The starting design is a 116-residue nanobody modelled against a helical surface of the serine-protein kinase RsbW from Tissierellia. Every structure and effect described here comes from computer prediction, not from measurement.

Target sequence: MNDKIELKLPSKPEYISLIRLTASSIANNIDLNVDEIEDIKVCISEACINVLNFADTEEINVLFNLKEDGIYIEIKDVLEDIPEDVEHSKQGIMGLLIINSLMDSVEFKDSHIIMIKYI

Starting nanobody: QVQLVESGGGLVRTGGSLRLSCAASGSNLIIVLAKWYRQAPGLQREWIATITFYGIVYYASSVEGRFTGSRENEETVYLYLNNLEPEDTAVYYCEVIIAQNLRSYWGQGTQVTVSS

Modelled complex:
């Protein structure tokens, strides 16, 4: 199966909760346990916080792609190389460490982070 | 080398409060992410809270509004248990991810018993 769900939301902190709820709803449709779903939601939060803190954009763009082998989550405008001399840099670096630790695969392509949780 | 110590459990009456502590022992450790779980006898382990490096806390619906997580510093997190009910009786565990090696560590658990 290759179902795609796309969200385009204003770049504001209050919309992170909507993205997390959407992720929970989508992940409940596939065979992931509570711990795995919470990990996905934490990673979505960290990626969205990266966009809020470091991207010059008015939107948060998220693509959920449900594949036979797992859930693929793409978030636009996530900065991989966070400069040490900007506000929130330590928090951003730790956020990326969280994502790498919790997701099965993490890739940056064309200013998108691609996070994968396999089933 | 890295060891986690949970503490703060005990026996408390219904409506009481406890503060649980999870501390990483070792040199220059940084907790990037902490999770609290509980396990009652005969039940599966239940996730109850996640504490991020920023100090943002996410809660399971079963405890939201009654439990409060916080980060004391880079090595220690707390979970405040308020308005405790007998159903909260369980062994409480913390799991942390350490920045230095990105490995997950579990404590041995601390018993919370709520009497009516």

Numbering runs sequentially along each chain, without an antibody scheme. The binder's I30, V32 and L33 (CDR1) and I97, A99 and L102 (CDR3) cover a largely hydrophobic patch formed by the target's M94, L97, I98, S101 and L102. In CDR2, F53 lies against target K90, Q91 and M94, Y54 meets target E46, I49 and Q91, and Y58 rests on target R20 while hydrogen-bonding to S45. Framework residue W47 touches target E38. Salt bridges join binder K35 to target D39 and binder E74 to target K90.

Each variant carries substitutions in the binder and is compared with the reference, the best design so far.

Problem: L33 in CDR1 sits against the target's I98 and L102. What is your call on L33F: keep, cut, or indifferent?

Solution: Cut; predicted binding worsens. The variant has no reliable pose, so its contacts are unknown. A rigid aromatic ring may fit poorly where leucine sits.

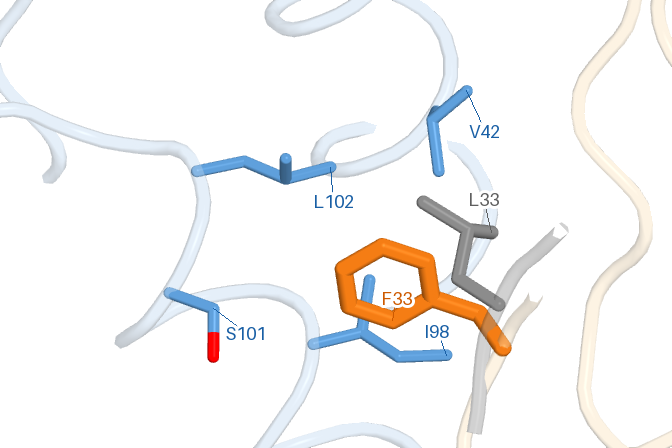
L33F beside target V42, I98, S101 and L102, with the old side chain gray, the new one orange and target residues blue. Dashes in these pictures mark polar contacts in a single prediction; the discussion ignores those that don't recur across predictions.

Problem: V32 in CDR1 contacts target M94 and I98. Is the effect of V32L on predicted affinity enhancing, neutral, or detrimental?

Solution: Strongly enhancing, and this variant becomes the reference. Leucine keeps those contacts and also reaches target L97. The longer side chain probably fills the hydrophobic patch more completely.

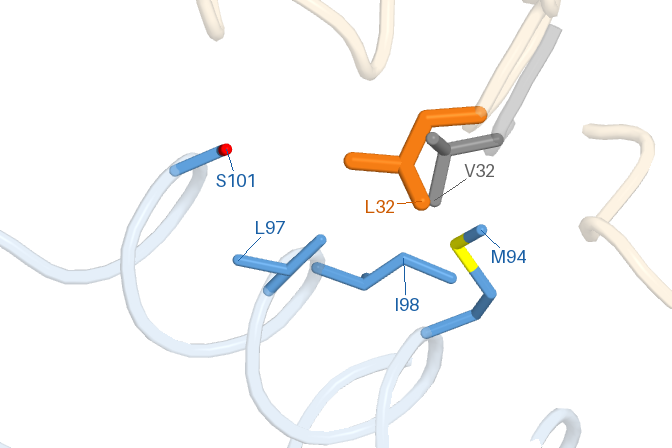
V32L with target M94, L97, I98 and S101.

Problem: In the reference, A99 in CDR3 only grazes target M94. Is the A99E variant expected to bind worse?

Solution: Yes, worse. Glutamate lies against target M94 and L97, while the binder's L102 loses its contact with target L97. That loss, along with placing a charge beside nonpolar residues, may outweigh the added packing.

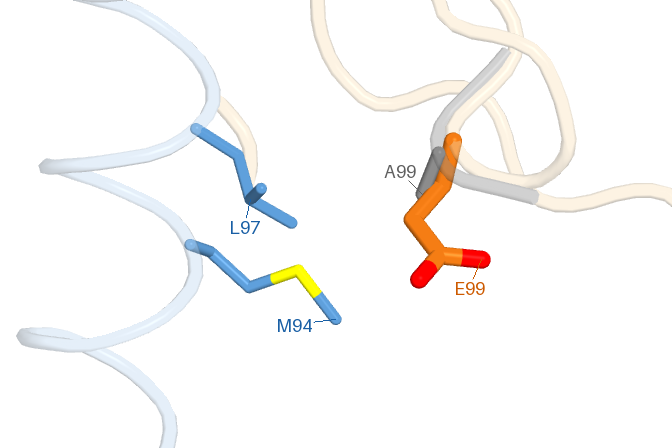
A99E with target M94 and L97.

Problem: Y58 in CDR2 rests on target R20 and V42 and hydrogen-bonds to S45. What consequence does Y58R have for binding?

Solution: Predicted binding becomes much weaker. Arginine forms a salt bridge with target E38 but sits near the positive charges of target R20 and K41. Repulsion and the loss of tyrosine's contacts likely cost more than the bridge returns.

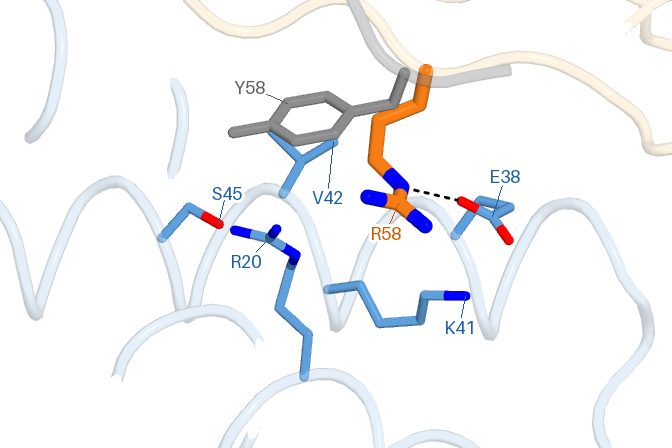
Y58R with target R20, E38, K41, V42 and S45.

Problem: F53 in CDR2 lies against target K90 and M94. Keep, cut, or indifferent for F53L?

Solution: Cut; modelled binding worsens sharply. Leucine retains target M94 but loses K90. New contacts appear elsewhere, from binder T52, Y54 and Y58 to target I98, M94 and S45 respectively, yet they do not compensate. This suggests that a ring spanning target K90 and M94 matters.

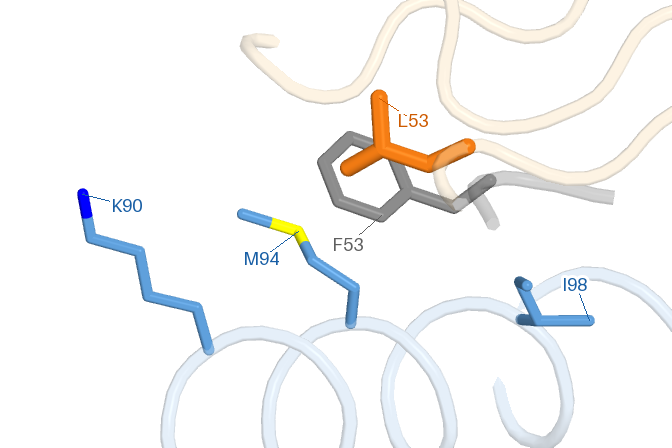
F53L with target K90, M94 and I98.

Problem: Binder L32 nestles among target M94, L97 and I98. How would you classify L32K: enhancing, neutral, or detrimental?

Solution: Highly detrimental to predicted affinity. No dependable pose emerges. Burying a lysine charge in this nonpolar patch would mean stripping away its water, which is the likely penalty.

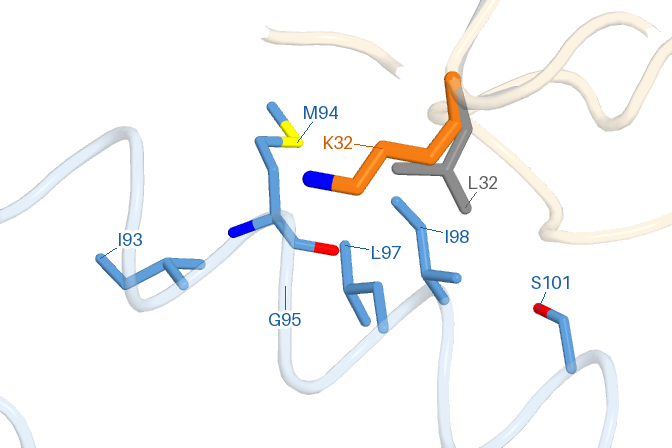
L32K laid onto the earlier design's pose, with target I93, M94, G95, L97, I98 and S101.

Problem: One variant combines N28D in CDR1, F53Y in CDR2 and R103E in CDR3. F53 touches target K90 and M94, while N28 and R103 make no lasting target contact. Is this variant going to bind worse?

Solution: No, it is predicted to bind better, and all three substitutions enter the reference. Y53 preserves the ring's packing and adds a hydrogen bond to target K90, while D28 and E103 still have no steady partner on the target. The new bond or the more negative overall charge could help, but this variant cannot separate them.

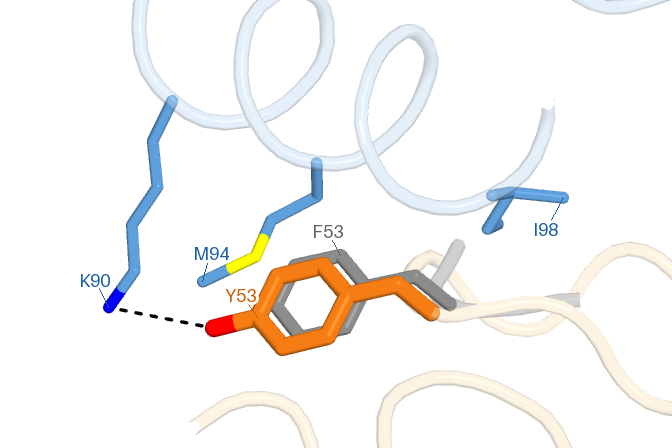
F53Y with target K90, M94 and I98.

Problem: T52 in CDR2 lightly brushes target V42, E46 and I98. What does T52W do to binding?

Solution: Computed binding becomes far weaker, and the nanobody cannot be placed with confidence. Light contact need not mean spare room: tryptophan is probably too large for this space.

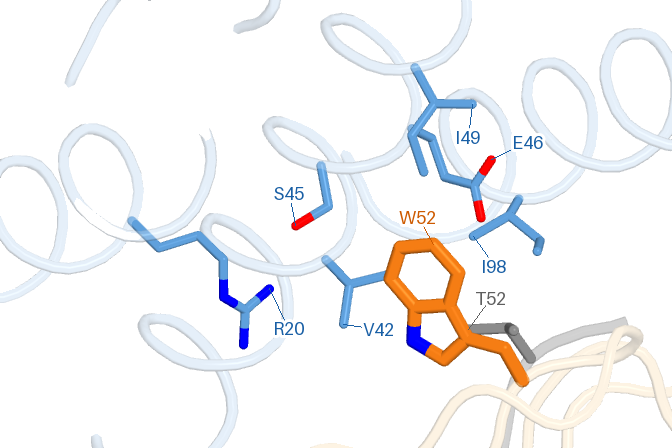
T52W with target R20, V42, S45, E46, I49 and I98.

Problem: K35 in CDR1 forms a salt bridge with target D39. What is your call on K35V: keep, cut, or indifferent?

Solution: Cut; predicted binding falls steeply, leaving no trustworthy pose. A short, uncharged valine cannot pair with aspartate, which suggests that the bridge is an important anchor.

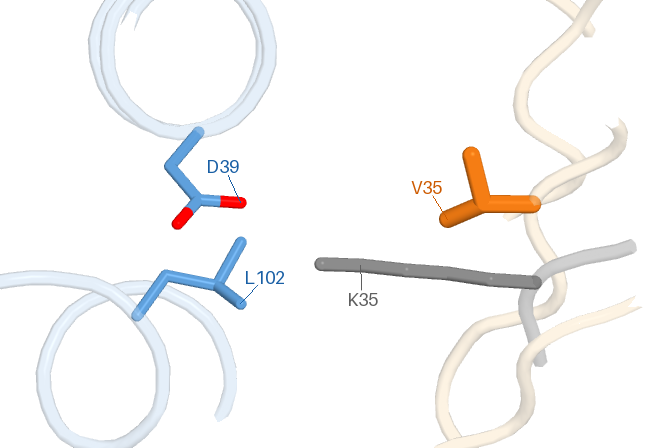
K35V with target D39 and L102.

Problem: Binder Y53 contacts target K90 and M94 and hydrogen-bonds to K90. Is the reversion Y53F enhancing, neutral, or detrimental?

Solution: Neutral for predicted affinity, so the reference keeps Y53. Phenylalanine retains the packing without the hydrogen bond, and a salt bridge appears between binder R45 and target D35. The hydroxyl seems dispensable. The earlier gain may therefore owe more to N28D, R103E or both, although the new bridge could mask a loss.

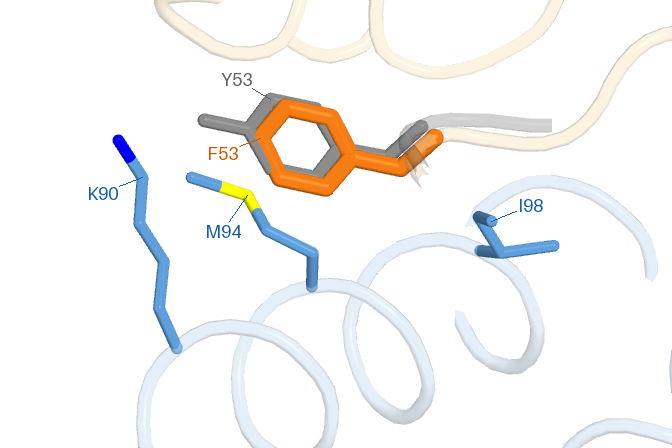
Y53F with target K90, M94 and I98.

Problem: Binder K35 pairs with target D39 in the reference. Should the K35L variant be expected to bind worse?

Solution: Yes, far worse, and its pose is uncertain. Leucine is longer than valine but also fares badly, pointing to the missing positive charge as the likely common cause.

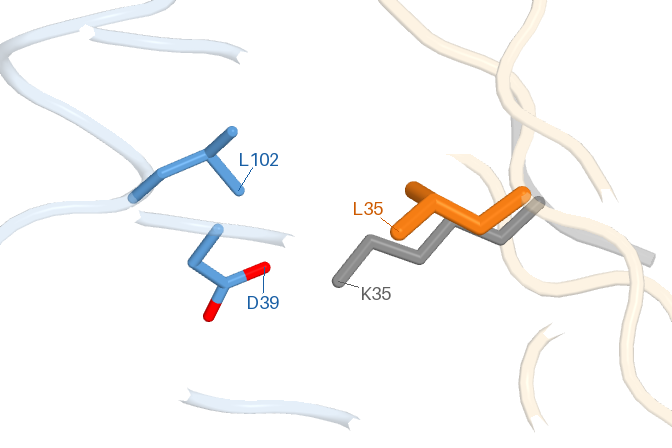
K35L with target D39 and L102.

Problem: Binder L32 touches target M94, L97 and I98, binder Y54 touches target Q91, and binder I97 touches target S101. What consequence do L32T, Y54K and I97Q have together?

Solution: Predicted binding becomes much weaker, with no reliable pose to inspect. Losing leucine's hydrophobic packing is a plausible cause, given the other variants at position 32, but no single substitution can be blamed.

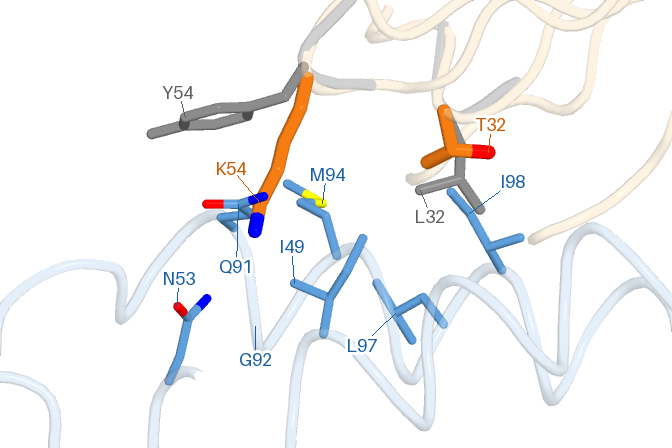
Y54K and L32T laid onto the earlier design's pose, with target I49, N53, Q91, G92, M94, L97 and I98.

Problem: Y54 in CDR2 leans on target Q91. Keep, cut, or indifferent for Y54E?

Solution: Keep; modelled binding improves, and Y54E joins the reference. Glutamate maintains the contact with target Q91, which binder Y53 now touches too. A negative charge may suit the neighbourhood of target K90, although E54 shows no salt bridge.

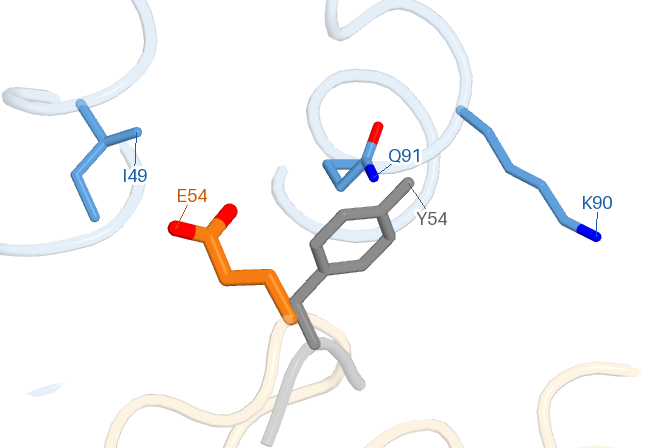
Y54E with target I49, K90 and Q91.

Problem: Binder Y53 now lies against target K90, Q91 and M94. With E54 beside it, is Y53F enhancing, neutral, or detrimental?

Solution: Neutral; predicted affinity is about the same, and Y53 stays. Phenylalanine touches the same residues, supporting the idea that the ring matters more than its hydroxyl.

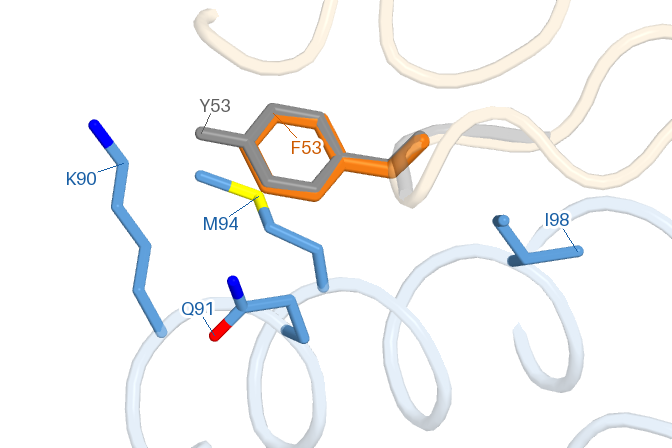
Y53F with target K90, Q91, M94 and I98.

Problem: Binder Y58 rests on target R20 and hydrogen-bonds to target S45. Is the Y58T variant going to bind worse?

Solution: Yes, it is predicted to bind worse. Threonine loses those contacts and only skims target E38. It has a hydroxyl too, but apparently lacks the reach and broad surface of tyrosine.

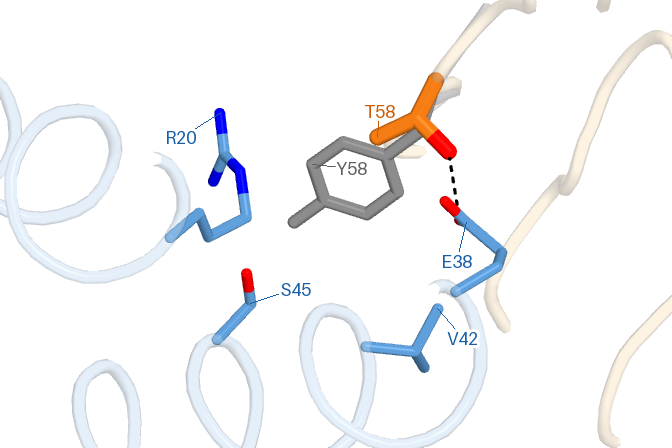
Y58T with target R20, E38, V42 and S45.

Problem: I97 in CDR3 contacts target S101. What consequence does I97Y have for binding?

Solution: Essentially none; computed binding is about unchanged, and the reference keeps I97. Tyrosine touches target L102 as well as S101, so the position seems to have room for a ring, but the extra contact brings no clear benefit.

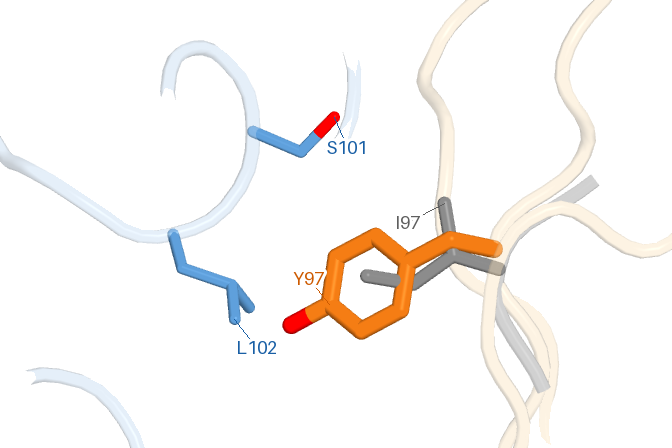
I97Y with target S101 and L102.

The best design overall carries N28D, V32L, F53Y, Y54E and R103E. It has a confidently modelled interface and is predicted to bind far better than the starting nanobody.

Final sequence: QVQLVESGGGLVRTGGSLRLSCAASGSDLIILLAKWYRQAPGLQREWIATITYEGIVYYASSVEGRFTGSRENEETVYLYLNNLEPEDTAVYYCEVIIAQNLESYWGQGTQVTVSS

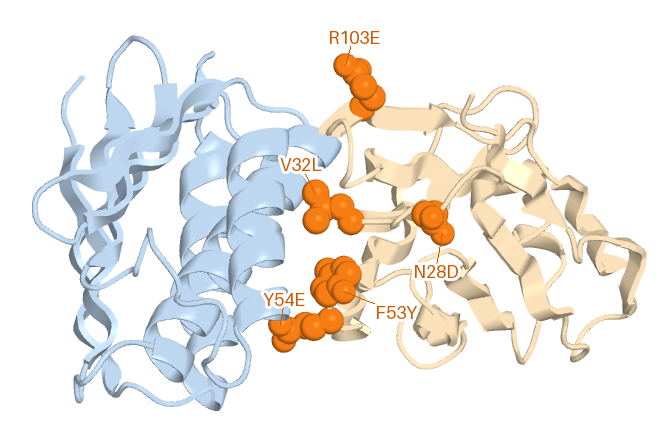
The whole final complex, with the target pale blue, the binder pale orange and side chains that differ from the start shown as orange spheres.

The predictions favor a binder that covers the target's M94, L97, I98 and L102 with well-fitted aliphatic side chains. Leucine at binder position 32 gives the clearest gain, and leucine is preferred to phenylalanine at 33, with binder I30, A99 and L102 completing the cover. Binder position 97 accepts isoleucine or tyrosine.

Around that patch, they favor lysine at binder position 35 to pair with target D39, an aromatic ring at 53 across target K90 and M94, and tyrosine at 58 to reach target R20 and S45. Glutamate is preferred to tyrosine at 54, beside target Q91. Acidic residues at binder positions 28 and 103 accompany a gain, though neither is tested alone. The framework contacts of W47 and E74 persist but are not probed.

The predictions argue against placing charge on the hydrophobic patch from binder position 32 or 99, adding bulky rings at 33 or 52, giving up the charge at 35 or the rings at 53 and 58, and bringing a positive side chain close to target R20 and K41.